Substitutions in a nanobody against a bacterial plasmid stabilization protein

Target, a bacterial plasmid stabilization protein: MEIFQTADFTKQLRKFPKDSLRLYMVQEKRFRENLRDPRLHMKKLQGLDGVYSFRVTRLYRVLFYFQSSDAVVFFAIGHRKDVYR

Starting nanobody binder, numbered sequentially along its chain: EVQLVESGGGLVQPGGSLRLSCAASGFTFSIFVMSWVRQAPGKGLEWIGRIINADYIKYNPSLESLVTISRDNSKNTLYLQMNSLRAEDTATYYCARDDLKLGGGGFYLKMDVWGQGTTVTVSS

Modelled complex:
Amino acid sequence: MEIFQTADFTKQLRKFPKDSLRLYMVQEKRFRENLRDPRLHMKKLQGLDGVYSFRVTRLYRVLFYFQSSDAVVFFAIGHRKDVYR
Amino acid sequence: EVQLVESGGGLVQPGGSLRLSCAASGFTFSIFVMSWVRQAPGKGLEWIGRIINADYIKYNPSLESLVTISRDNSKNTLYLQMNSLRAEDTATYYCARDDLKLGGGGFYLKMDVWGQGTTVTVSS
């Protein structure tokens, strides 16, 4: 699975605390190896077809969409209160 | 430089069909959501639809039966197929690049780059 990151995503990731960044790196690796890994807790989001989330911490999610069957675009890191609103 | 250039407009008879193209350059086309928008003379903007990929296309419900959006990422090109055209479909047609954002009210799309448009006239 090829992962593309938007400029906004990269900026948000750089502001992440070190402990949360470590958890993101673990989850990114899991995603690359098998995007159906149940530890990702992947959800399809309401409001826009084709937008998904996976869990990084108890409170934070990565938001993404599929560009193709073999590529995704990570566009935001968000607090679950904003993601499921 | 980020650019979108529409082409394929012109004069078409009622009931006719037309395919518009939007050539993208200066950015990684394949990773962006893309939209078509139109503006009839003296009217406001009307959103036609958007495409993420072939599996995720959303249309304005009032236009869904008349239009088909597609893209070819190998050619950096967005397409709008229009069928059964009517006089009210006379407009300038724009392509736009959508950027997905997350805000306090959830995620949303923001059209951050626009083409200059191509004009379609439907007249007998």
């Amino acid at each position: 699975m090829e992962i593309f990151q938007t400029a906004d995503f990269t900026k948000q990731l750089r502001k992440f605390p070190k402990d949360s960044l470590r958890l993101y790196m673990v989850q990114e690796k899991r995603f690359r190896e098998n995007l159906r890994d149940p530890r990702l807790h992947m959800k399809k989001l309401q409001g826009l077809d084709g937008v998904y989330s996976f869990r990084v911490t108890r409170l934070y999610r990565v938001l993404f969409y599929f560009q193709s069957s073999d590529a995704v675009v990570f566009f935001a890191i968000g607090h679950r209160k904003d993601v499921y609103r | 430089e980020v650019q979108l250039v529409e082409s394929g407009g012109g004069l078409v008879q009622p009931g006719g069909s037309l395919r518009l193209s939007c050539a993208a350059s200066g950015f990684t086309f394949s990773i962006f959501v893309m939209s078509w928008v139109r503006q009839a003379p003296g009217k406001g903007l009307e959103w036609i639809g958007r495409i993420i990929n072939a599996d995720y296309i959303k249309y304005n419900p009032s236009l869904e039966s008349l239009v088909t959006i597609s893209r070819d990422n190998s050619k950096n090109t967005l397409y709008l197929q229009m069928n059964s055209l009517r006089a009210e479909d006379t407009a300038t047609y724009y392509c736009a690049r959508d950027d997905l954002k997350l805000g306090g009210g959830g995620f949303y799309l923001k059209m951050d780059v626009w083409g200059q448009g191509t004009t379609v006239t439907v007249s007998s």

All structures and binding effects described here are computed predictions, not measurements.

Round 1. Phe107→Leu changes a CDR3 residue of the binder that rests against target Leu45, Leu48 and Val51. It yields a binder predicted to grip more firmly than the starting design, and this becomes the reference, the design on which further substitutions are made. Leu107 trades target Val51 for Phe75, while binder Leu100 loses target Leu48. A smaller, more flexible side chain may fit this hydrophobic patch better.

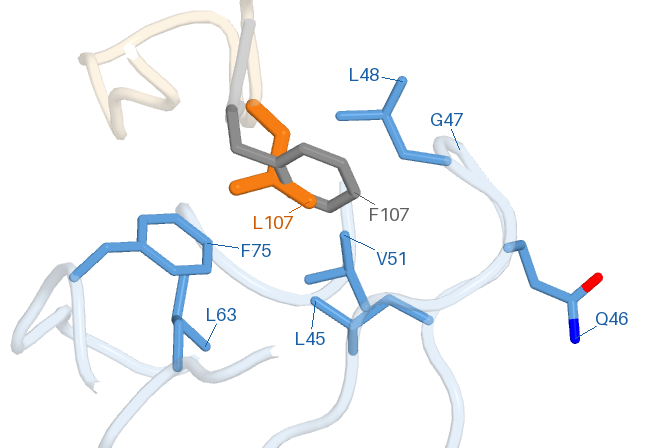
Phe107→Leu, with the old side chain gray, the new one orange and target residues, including Leu45, Leu48, Val51 and Phe75, blue. Here and below, any dashes link polar atoms that lie close in one sampled model; the description keeps to bonds found in a majority of the models.

Round 2. Gly103→Arg adds a long, positive side chain where CDR3 grazes target Asp82. With it in place, the binder is expected to bind about as well, and the reference stands. Arg103 also only grazes Asp82, so the opposite charges apparently fail to pair.

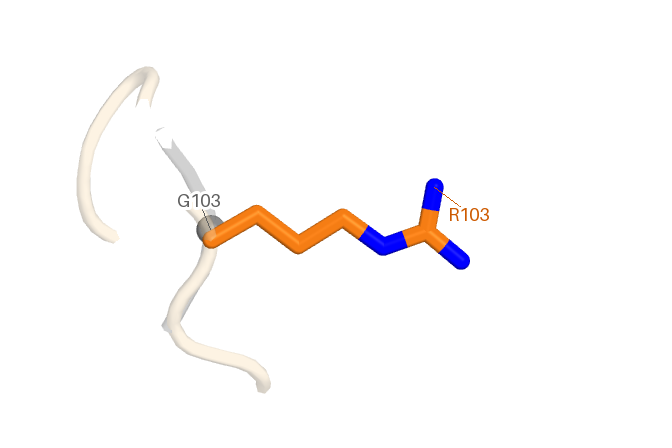
Gly103→Arg, with no target residue near enough to be drawn.

Round 3. Lys101→Tyr/Gly106→Asn replaces a CDR3 lysine salt-bridged to target Asp8 and a glycine that brushes target Asp82 and Arg85. The pair greatly reduces predicted affinity and is dropped. The binder shifts: Tyr101 skims target Phe75, Asn106 has no stable partner, and Leu102 loses target Leu63, Gly78 and Asp82. The missing salt bridge and an altered loop shape could both contribute.

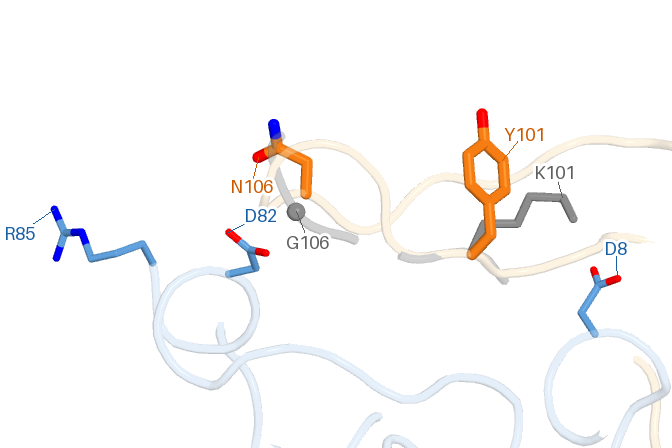
Lys101→Tyr/Gly106→Asn with target Asp8, Asp82 and Arg85.

Round 4. Arg50→Phe/Gly106→Ala alters a CDR2 arginine in light contact with target Leu48, together with the same glycine. The computed verdict is a loss, and the reference stands. Binder Phe50 and Leu100 settle against target Leu48, and binder Ser30 against target Gln67, but Ala106 makes no lasting contact and Leu102 loses target Gly78 and Val83. Disturbance of CDR3 may outweigh the added packing, though either substitution could be responsible.

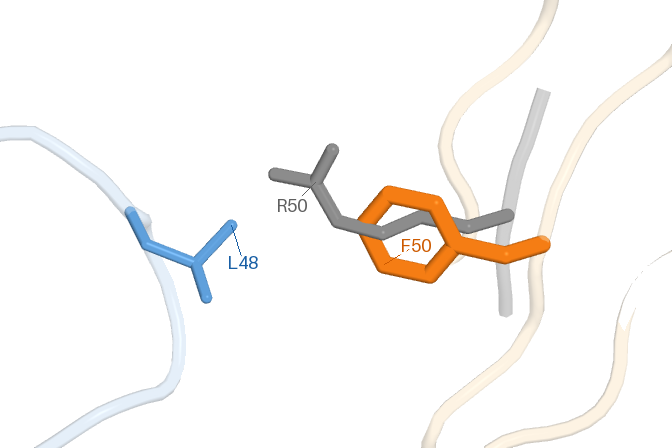
Arg50→Phe beside target Leu48.

Round 5. Ser30→Tyr/Lys101→Phe replaces a CDR1 serine hydrogen-bonded to target Gln67 and the lysine paired with target Asp8. The resulting binder is predicted to grip far less firmly than the reference and is dropped. It cannot be placed reliably on the target, so its contacts are unknown. Removal of Lys101, shared with round 3, is a plausible cause, but neither round isolates it.

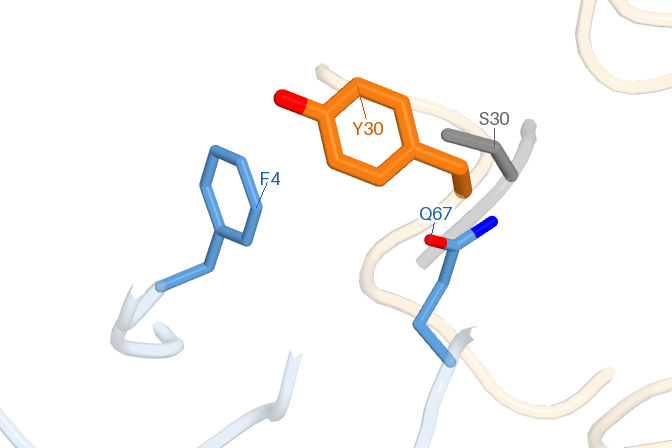
Ser30→Tyr with target Phe4 and Gln67.

Round 6. Phe32→Leu shrinks a CDR1 residue that just reaches target Tyr65. With leucine in place, modelled binding is about the same, and the reference is kept. Leu32 lightly touches target Thr6 and Tyr65, suggesting a peripheral position where the ring adds little.

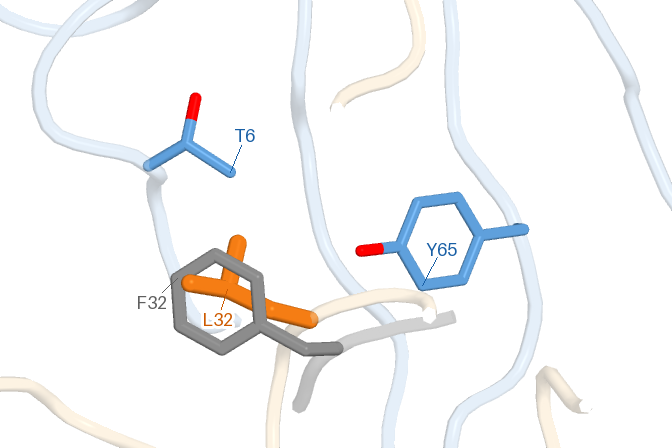
Phe32→Leu with target Thr6 and Tyr65.

Round 7. Arg50→Lys exchanges one positive side chain for another where CDR2 brushes target Leu48. The substitution sharply reduces predicted affinity and is dropped. Lys50 makes the same faint contact, so the contacts do not explain the result. Arginine may help support the binder's own structure.

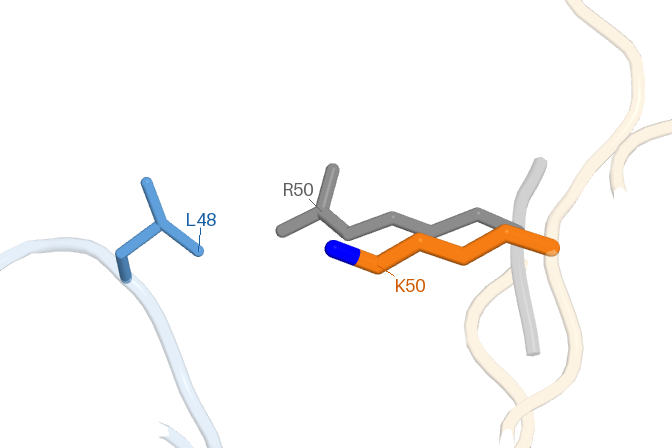
Arg50→Lys beside target Leu48.

Round 8. Val33→Phe/Ile52→Phe enlarges CDR1 and CDR2 residues that both lie against target Tyr65. The predicted verdict is neutral, leaving the reference unchanged. Both rings meet Tyr65, Phe52 adds target Gln67, and binder Leu100 regains target Leu48. However, binder Asn53 loses its hydrogen bond to the backbone of target Phe66, and binder Tyr56 leaves target Asp49 and Gly50. Gains and losses may cancel.

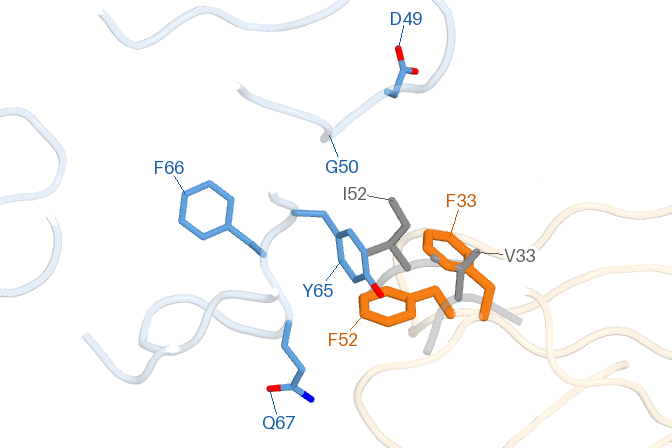
Val33→Phe/Ile52→Phe with target Asp49, Gly50, Tyr65, Phe66 and Gln67.

Round 9. Gly104→Tyr changes a CDR3 residue with a backbone hydrogen bond to target Arg85. It yields a binder modelled to grip about as firmly as the reference, which stands. Tyr104 lacks that bond and only skims target Asp82 and Arg85, suggesting that the bond is dispensable and bulk is tolerated.

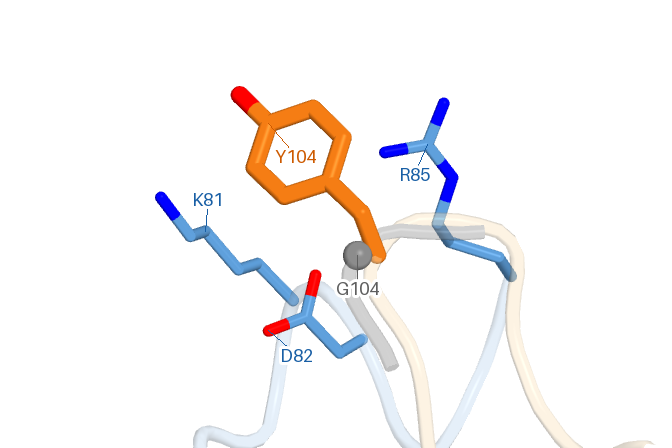
Gly104→Tyr with target Lys81, Asp82 and Arg85.

Round 10. Gly103→Ala adds a methyl group to the glycine that grazes target Asp82. With alanine in place, expected binding is much the same, and the reference is retained. The contact stays marginal, as with arginine, so side chains here probably contribute little.

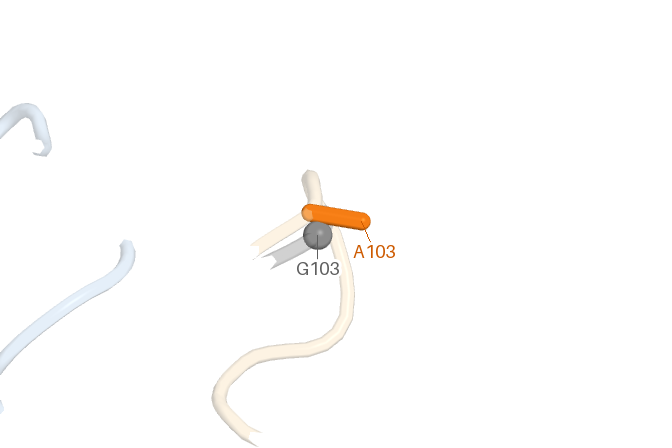
Gly103→Ala, with no target residue within drawing range.

Round 11. Phe32→Met/Tyr56→Phe alters the residue brushing target Tyr65 and a CDR2 tyrosine that lies on target Asp49 and Gly50 and hydrogen-bonds to target Tyr52. The pair is neutral for predicted affinity and is not adopted. Met32 remains peripheral, while Phe56 keeps the packing without the hydrogen bond, which therefore seems to matter little.

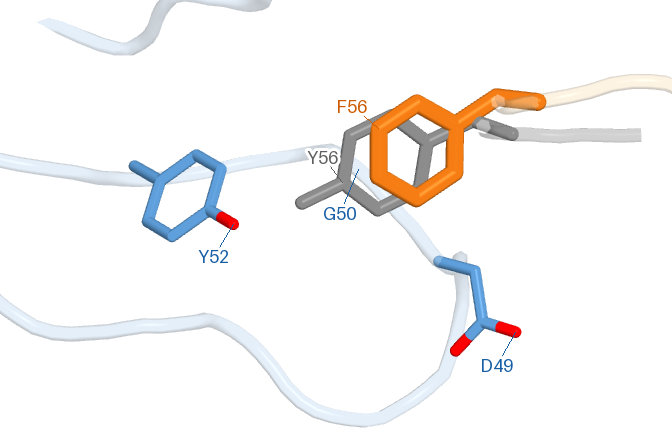
Tyr56→Phe with target Asp49, Gly50 and Tyr52.

Round 12. Val33→Trp/Tyr56→Ile replaces the valine against target Tyr65 and the tyrosine contacting target Asp49, Gly50 and Tyr52. The computed verdict is a gain, and both substitutions enter the reference. Trp33 spans target Leu48, Val51 and Tyr65, whereas Ile56 only grazes target Gly50 and binder Leu107 loses target Leu45. Broader hydrophobic coverage by the indole, which phenylalanine did not achieve in round 8, is a possible reason, but neither substitution is tested alone.

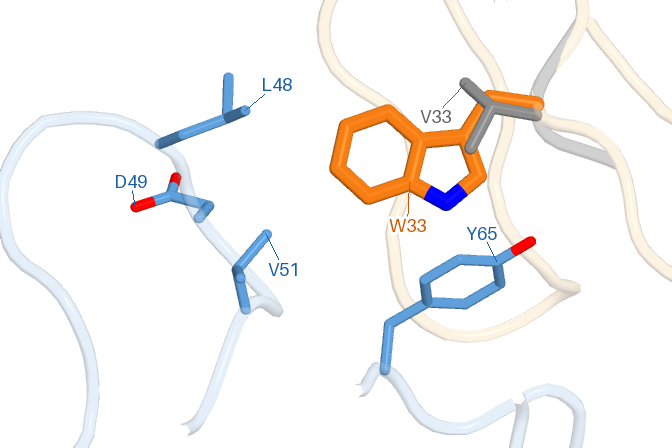
Val33→Trp with target Leu48, Asp49, Val51 and Tyr65.

Round 13. Gly104→Ser adds a small polar side chain to the residue whose backbone bonds to target Arg85. The variant is predicted to grip about as firmly as the reference and is not adopted. Ser104 loses the bond and brushes target Asp82, while binder Leu107 recovers target Leu45. As in round 9, the position appears permissive.

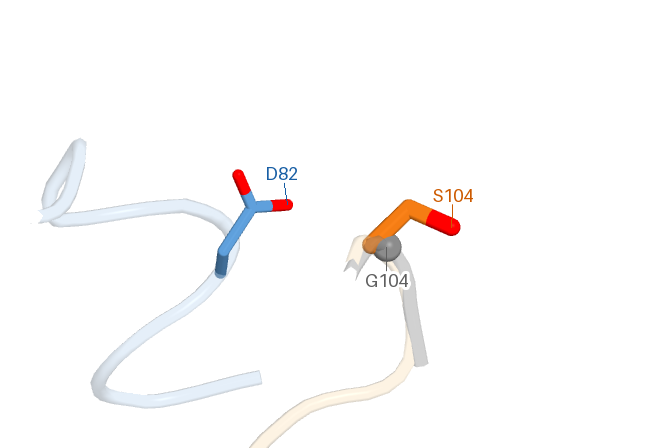
Gly104→Ser beside target Asp82.

Round 14. Leu102→Val shortens a CDR3 side chain nestled against target Leu63, Asp82 and Val83. With valine in place, the binder is expected to bind less well, and the reference stands. Val102 keeps the first two contacts but loses Val83, suggesting that leucine's length is needed to fill this site.

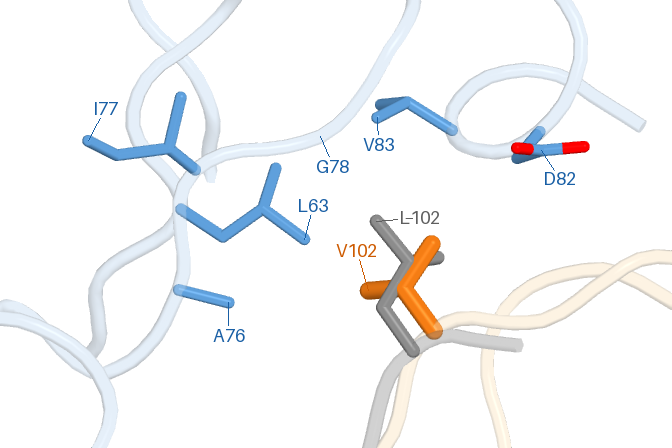
Leu102→Val among target residues including Leu63, Asp82 and Val83.

Round 15. Gly104→Ala again changes the glycine hydrogen-bonded to target Arg85. The substitution is neutral for modelled affinity and is not kept. Ala104 merely skims target Asp82, binder Ser30 gains a backbone hydrogen bond to target Gln67, and binder Leu107 regains target Leu45. These small exchanges apparently amount to little.

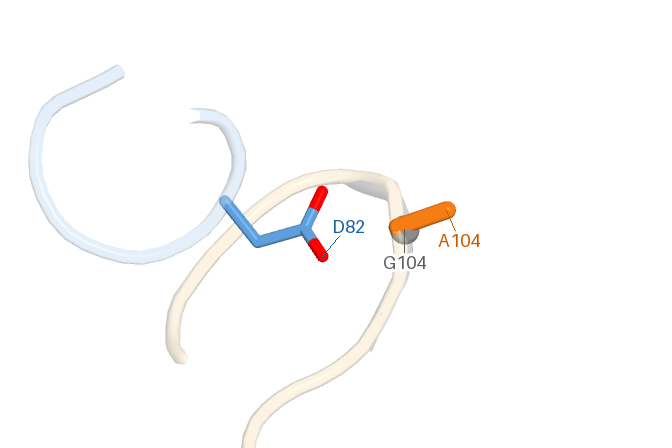
Gly104→Ala beside target Asp82.

Round 16. Gly106→Asp introduces a negative charge where CDR3 lightly touches target Asp82 and Arg85. The predicted verdict is a large loss, and the reference stands. Asp106 finds no steady partner, binder Leu102 loses target Asp82 and Val83, and binder Gly104 loses its bond to target Arg85. Repulsion from Asp82 may contribute, but the asparagine and alanine variants also lose Leu102 contacts, suggesting that the loop's shape depends on glycine here.

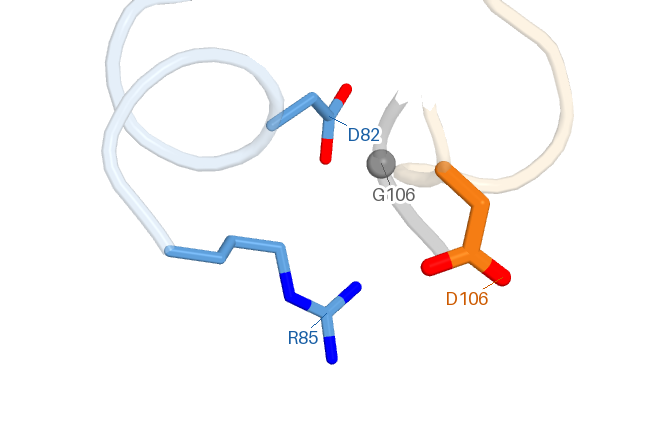
Gly106→Asp with target Asp82 and Arg85.

Round 17. Asp99→Val replaces a CDR3 carboxylate lying close to target Asp8. It yields a binder predicted to grip more firmly, which becomes the reference. Val99 hardly contacts Asp8, so the benefit probably comes from relieving repulsion between like charges.

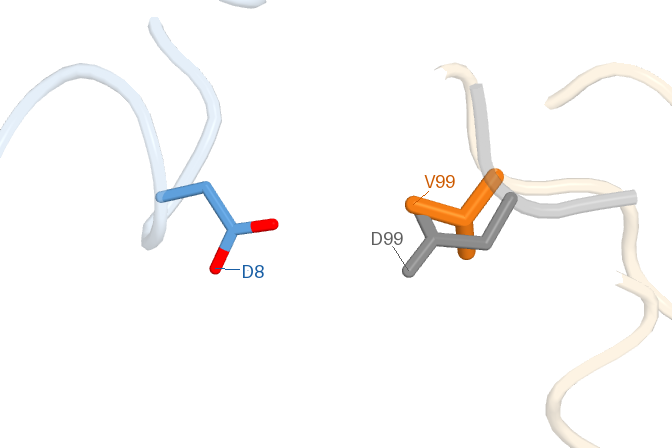
Asp99→Val beside target Asp8.

Round 18. Gly104→Ser/Leu109→Val changes a glycine that now only brushes target Asp82 and Arg85, and a CDR3 leucine resting on target Leu48. With both in place, the binder is expected to bind better, and both are kept. Ser104 makes a backbone hydrogen bond to Arg85, Val109 stays against Leu48, and binder Ile52 loses target Tyr65. Serine alone is neutral in round 13, which hints at Val109 or the combination, but the reference has since changed and the cause remains open.

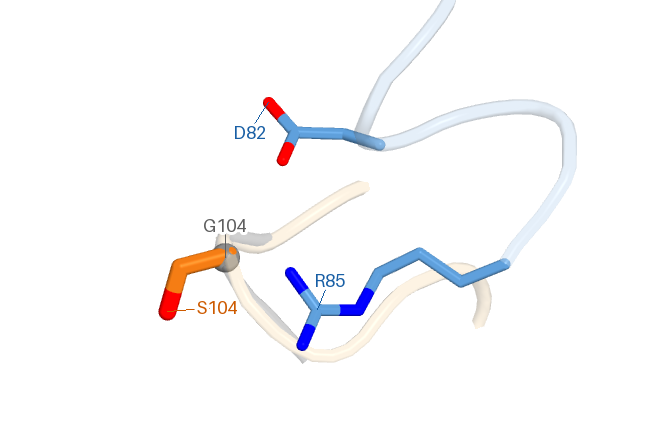
Gly104→Ser with target Asp82 and Arg85.

The best design overall carries Val33→Trp/Tyr56→Ile/Asp99→Val/Gly104→Ser/Phe107→Leu/Leu109→Val. It is predicted to bind far better than the starting design, with a confidently modelled interface.

Final sequence: EVQLVESGGGLVQPGGSLRLSCAASGFTFSIFWMSWVRQAPGKGLEWIGRIINADIIKYNPSLESLVTISRDNSKNTLYLQMNSLRAEDTATYYCARDVLKLGSGGLYVKMDVWGQGTTVTVSS

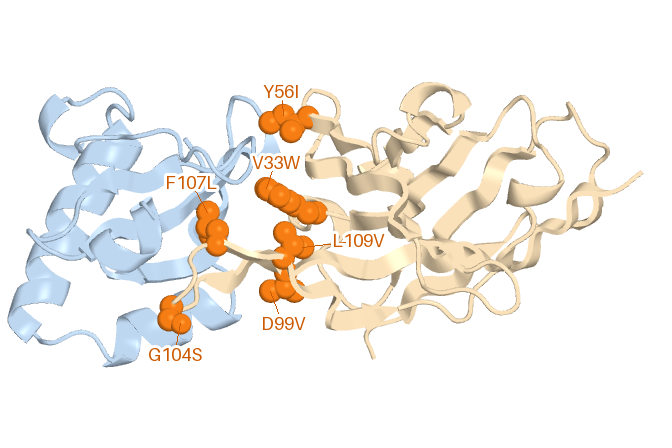
The final complex, with the target pale blue, the binder pale orange and side chains that differ from the start as orange spheres.

The predictions favor a binder that covers the hydrophobic surface formed by target Leu48, Val51, Tyr65 and Phe75, here with a broad aromatic at binder position 33 and aliphatic side chains at 100, 107 and 109. On one side, binder Ile31 rests on target Phe4 and Val73 and makes a backbone hydrogen bond to target Tyr65, while binder Asn53 bonds to the backbone of target Phe66, although neither position is varied. On the other, binder position 102 favors leucine's reach toward target Leu63 and Val83. Near target Asp8, the preferred binder has an uncharged residue at 99 and, on evidence from paired substitutions only, lysine at 101. Binder positions 32, 56, 103 and 104 appear tolerant. The predictions argue against shortening Leu102, placing a negative charge at 99, adding a side chain to Gly106, or replacing Arg50, even with lysine.